The binder covers a patch of fungal DOPA-dioxygenase where helices meet loops, a surface that mixes aromatic, aliphatic and charged side chains. It is a 124-residue nanobody, and numbering runs sequentially along each chain rather than by an antibody scheme. All structures and binding changes are computed, and none has been checked by measurement.

Target sequence: MGEDHEFYGGIKSYDVHTYYGNEKEEKLAFALREKVLKDFAKEIENGEIRVYKFWEKPIGPHPIRMWELDFKDPEIFKVVVPYFQLNHGPLSVLIHPRTDQGDLKDHTEHALWLGHKVRLDTSLL

Starting nanobody: EVQLVESGGRLVRTGGSLRLSCAASGFIESLLYMGWFRQAPGKEREVVAAINDDGSSTWHADFVKGRFTISRDNAKNTVYLQMNSLKPEDTAVYYCAANDYYVGVFREKNFKYWGQGTQVTVSS

In the starting model, CDR1 lies against target K53, W55 and I59, CDR2 reaches target K53, and CDR3 meets target L37, R50, V51 and Y52. Every substitution is in the binder, and each variant is built from and compared with the current lead, initially the starting nanobody.

The variant with L to T at position 31 and Y to R at position 101 behaves as a severely compromised binder in the prediction. In the lead, L31 grazes target K53 and Y101 rests against target R50 and Y52; the variant cannot be placed reliably. Trading a ring for a positive charge beside R50 may be unfavorable, but the two substitutions are not separated.

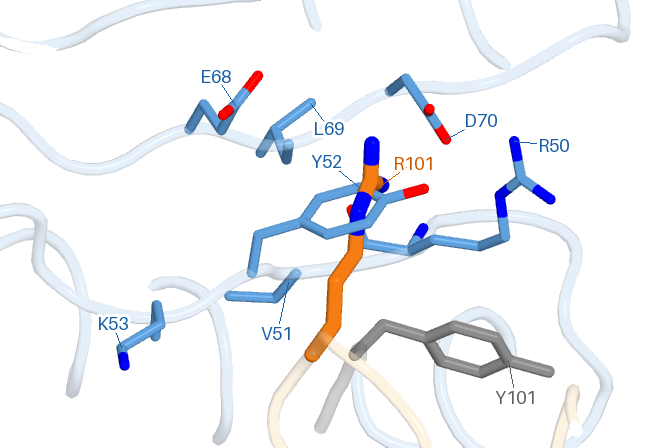
Y to R at position 101, overlaid on the earlier pose, with the old side chain gray, the new one orange and target residues, including R50, Y52 and K53, blue. These views use one predicted model apiece and draw its polar contacts as dashes; some don't hold up in repeat predictions, and the text doesn't count them.

With M to T at position 34 and Y to F at position 101, the nanobody is expected to bind about as strongly, and the lead is retained. Position 34 makes no lasting target contact in either form. F101 keeps the packing against target R50 and Y52, suggesting that the tyrosine hydroxyl is dispensable. Elsewhere, binder E29 loses its packing against target W55.

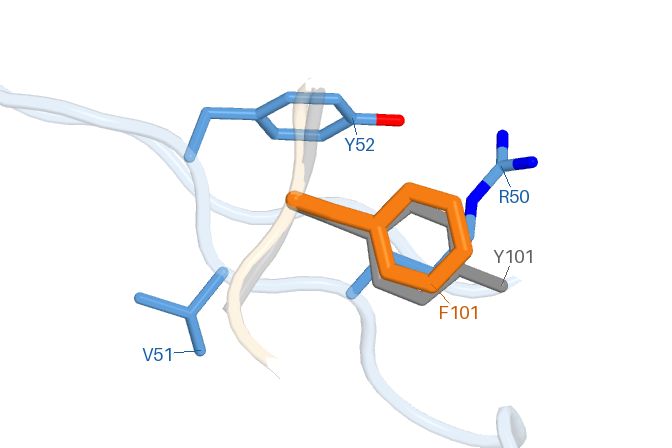
Y to F at position 101, with target R50, V51 and Y52.

E to Y at position 29 gives what is predicted to be a far worse binder. E29 hydrogen-bonds through its backbone to target K53 and lies against target W55, whereas the variant has no dependable pose. Tyrosine offers the same backbone groups, so the glutamate's shape or its charge near K53 may matter.

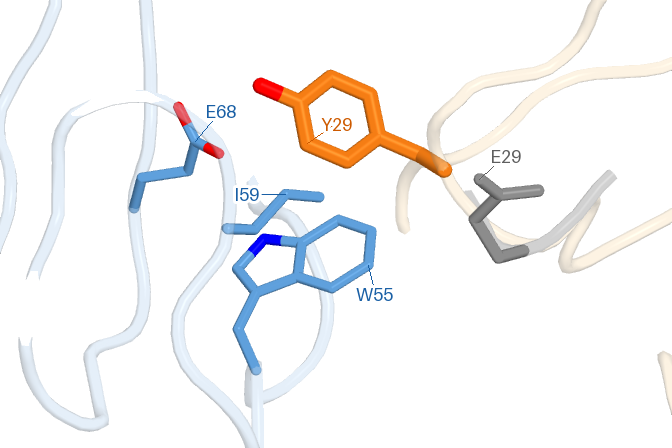
E to Y at position 29, with target W55, I59 and E68.

Here Y to M at position 101 sharply lowers predicted binding. The complex becomes too uncertain to show whether methionine reaches target R50 and Y52. It is hydrophobic but flexible, and lacks the flat ring that tyrosine and phenylalanine both present to those residues.

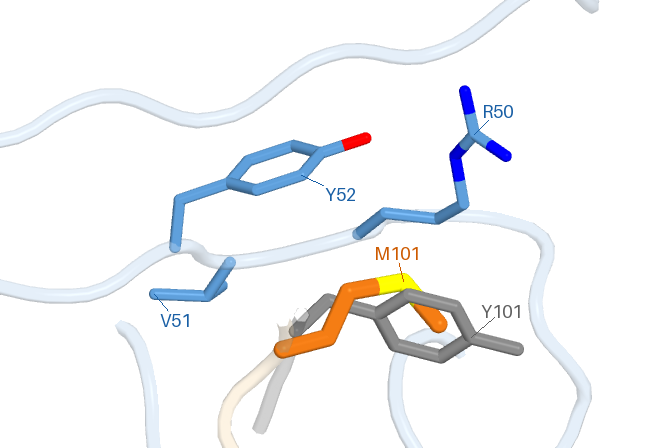
Y to M at position 101, with target R50, V51 and Y52.

For L to E at position 31, modelled binding deteriorates greatly. Leucine only brushes target K53, yet the variant finds no reliable placement, even though glutamate could in principle pair with lysine. So light a contact does not explain the loss.

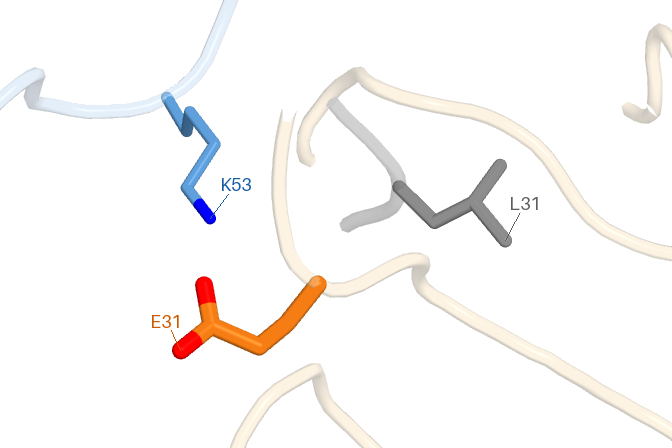
L to E at position 31, overlaid on the earlier pose, with target K53.

The variant with Y to I at position 101 is computed to bind more loosely than the current lead. Isoleucine still sits against target R50 and Y52, so the partners are unchanged. A branched aliphatic group probably fits them less well than a ring, consistent with phenylalanine alone being tolerated among the replacements.

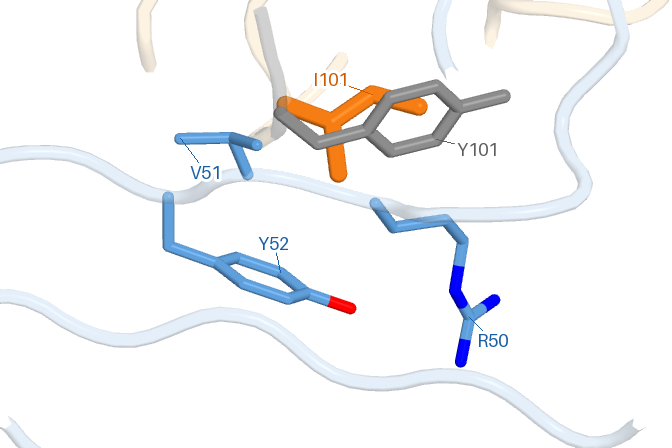
Y to I at position 101, with target R50, V51 and Y52.

The variant with E to T at position 29 behaves as a much weaker binder in the model. Its pose is uncertain, so neither the hydrogen bond to target K53 nor the contact with target W55 can be confirmed. Both a small and a large neutral replacement fare badly, pointing to glutamate's charge or particular reach.

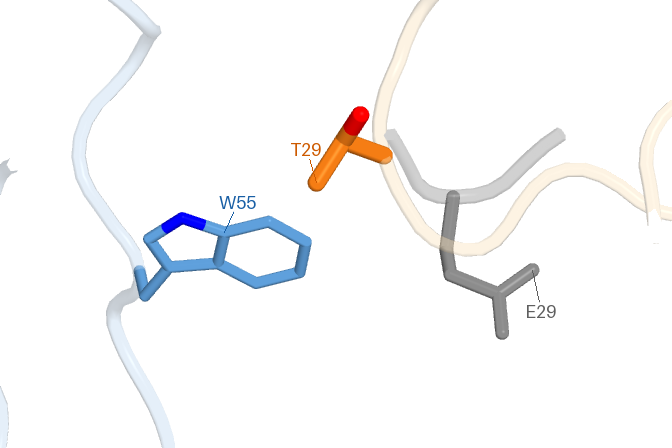
E to T at position 29, with target W55.

If the lead takes D to P at position 53 and R to K at position 107, it is predicted to bind less strongly. Beforehand, binder D53 forms a salt bridge with target K53 and binder R107 skims target E45; afterwards, the binding mode is unresolved. Proline removes the charge and constrains the CDR2 backbone, but either substitution could be responsible.

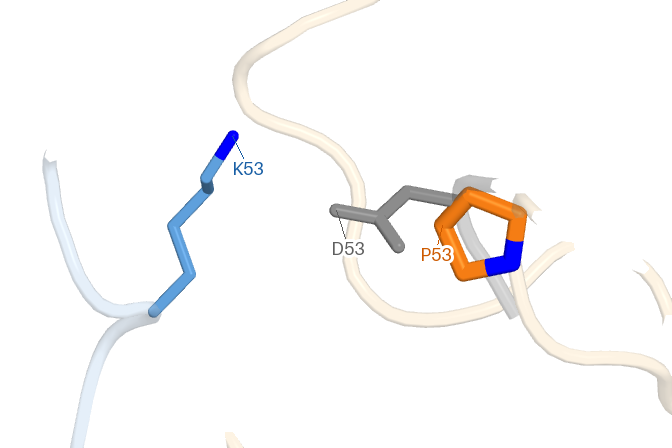
D to P at binder position 53, with target K53.

Combining L to E at position 32 with D to V at position 100 yields a far poorer predicted binder. In the lead, L32 leans on target K53 and D100 on target Y52, but the variant has no trustworthy pose. One substitution puts charge into a packing contact and the other removes it from one, and their shares of the loss are unknown.

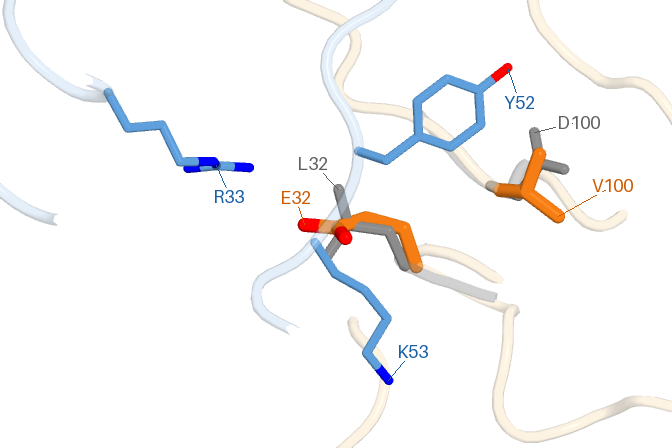
L to E at position 32 and D to V at position 100, with target R33, Y52 and K53.

Here G to K at position 104 raises predicted binding, and the variant becomes the current lead. Glycine has no persistent contact, while lysine lightly touches target E45, plausibly drawn by its opposite charge. Binder Y102 also trades its packing against target V51 for target I44. The salt bridge from binder D53 to target K53 disappears, so a gain is possible without it.

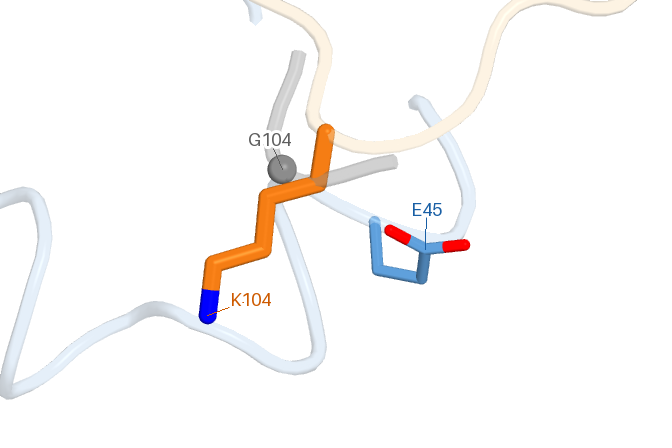
G to K at position 104, with target E45.

For Y to F at position 101 together with Y to A at position 102, computed binding deteriorates. F101 still meets target R50 and Y52. A102 keeps the backbone-to-backbone hydrogen bond with target V51 but loses the tyrosine's contacts with target L37 and I44. Since F101 is tolerated in an earlier variant, this lost hydrophobic packing is the likelier cause.

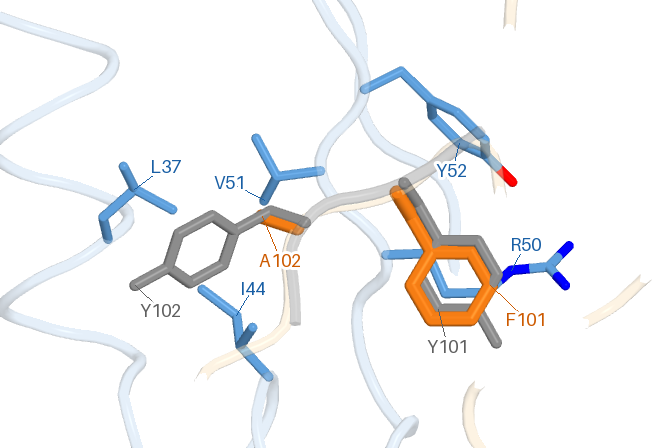
Y to F at position 101 and Y to A at position 102, with target L37, I44, R50, V51 and Y52.

The variant with D to W at position 100 and R to V at position 107 is expected to bind far more loosely than the current lead. In that lead, D100 contacts target Y52 and R107 now forms a salt bridge with target E45. The variant cannot be positioned with confidence. Tryptophan may crowd Y52 and valine cannot pair with E45, so both could contribute.

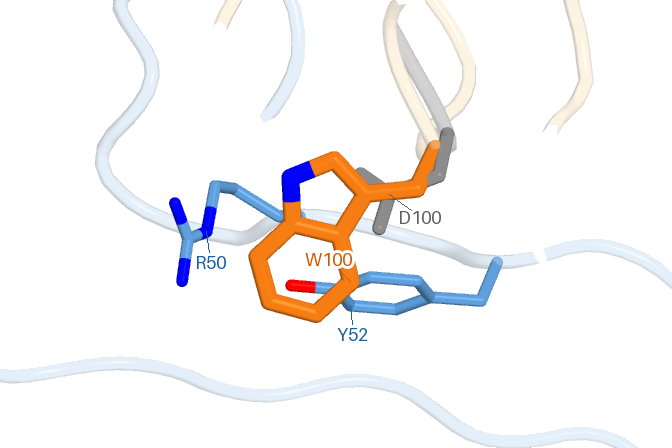
D to W at position 100, with target R50 and Y52.

The variant with D to E at position 100 and K to Q at position 112 behaves as an improved binder in the prediction, and both substitutions join the lead. E100 stays against target Y52, keeping the negative charge on a longer side chain, while position 112 has no stable contact before or after. The salt bridge between binder D53 and target K53 returns. Neither substitution can be credited alone.

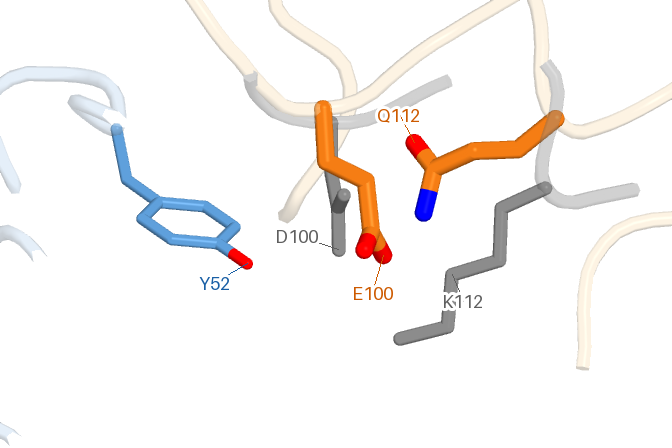
D to E at position 100 and K to Q at position 112, with target Y52.

With N to R at position 110, the nanobody is predicted to bind more strongly, and this variant takes over as lead. Asparagine makes no sustained contact, whereas arginine hydrogen-bonds to the backbone of target I44 and E45. Its length and several hydrogen-bond donors appear well suited to reaching the carbonyls of this helical segment.

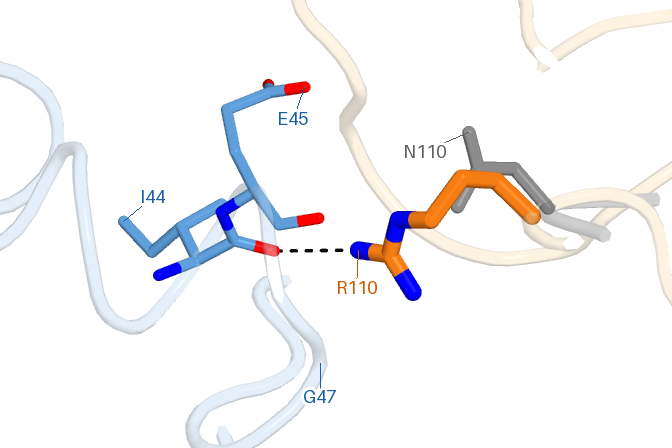
N to R at position 110, with target I44, E45 and G47.

R to M at position 110 gives a worse predicted binder, so arginine stays. The hydrogen bonds to target I44 and E45 give way to glancing contact. Methionine is long but has neither charge nor side-chain donors, suggesting that reach alone is insufficient, just as the short asparagine suggests for donors alone.

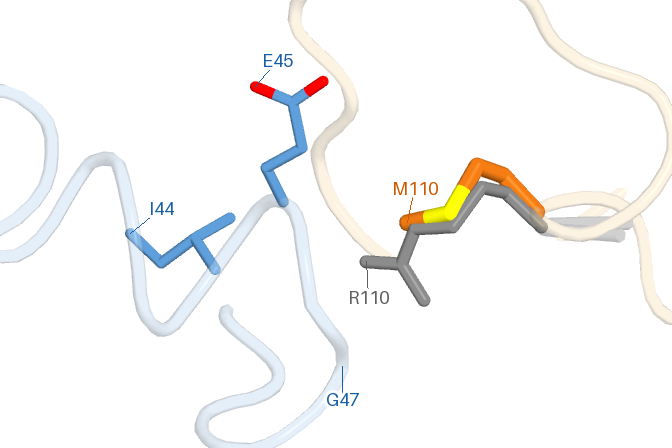
R to M at position 110, with target I44, E45 and G47.

Here V to T at position 105 keeps modelled binding roughly steady, and the lead is unchanged. Valine's faint contact with target E45 is absent with the similarly sized threonine, implying that it contributes little.

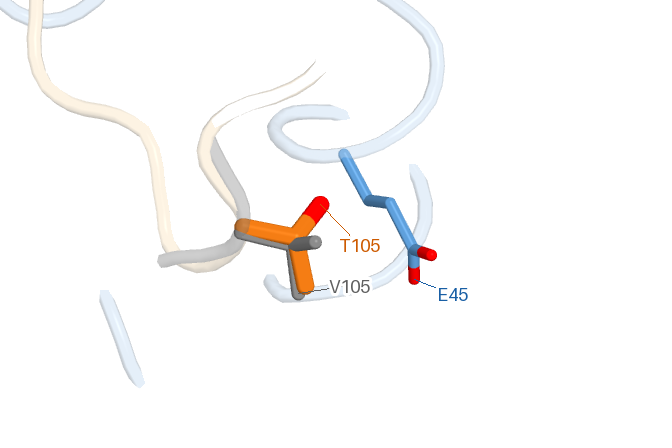
V to T at position 105, with target E45.

The best design overall carries D to E at position 100, G to K at position 104, N to R at position 110 and K to Q at position 112. It is predicted to bind far better than the starting nanobody, with a confidently modelled interface.

Final nanobody: EVQLVESGGRLVRTGGSLRLSCAASGFIESLLYMGWFRQAPGKEREVVAAINDDGSSTWHADFVKGRFTISRDNAKNTVYLQMNSLKPEDTAVYYCAANEYYVKVFREKRFQYWGQGTQVTVSS

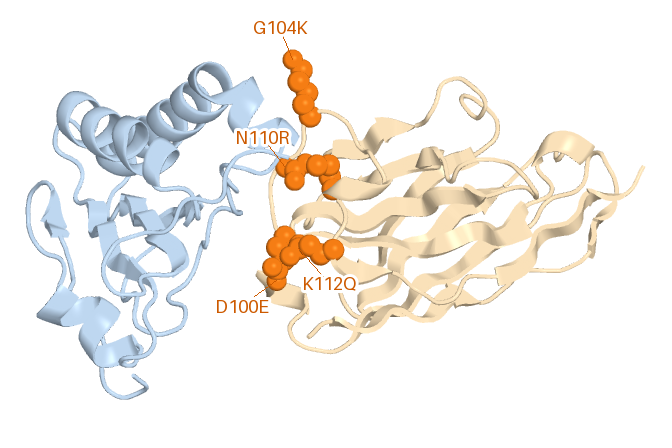
The final complex, with the target pale blue, the binder pale orange and side chains that differ from the start as orange spheres.

Against this target, the predictions favor an aromatic core in CDR3: tyrosine or phenylalanine at position 101 for target R50 and Y52, and a large side chain such as tyrosine at 102, covering target L37 while its backbone pairs with target V51. Near target I44 and E45 they favor long, positive side chains, namely lysine at 104 and a hydrogen-bonding arginine at 110. Acidic residues appear preferred at 29 and 100. Binder F27, E29 and S30 cover target W55, F27 also reaches target I59, and binder D53 pairs with target K53.

The predictions argue against non-aromatic residues at 101, tyrosine or threonine at 29, glutamate at 31 and methionine at 110. On the weaker evidence of paired substitutions, they also discourage alanine at 102, hydrophobic residues at 100, glutamate at 32, proline at 53 and the replacement of binder R107.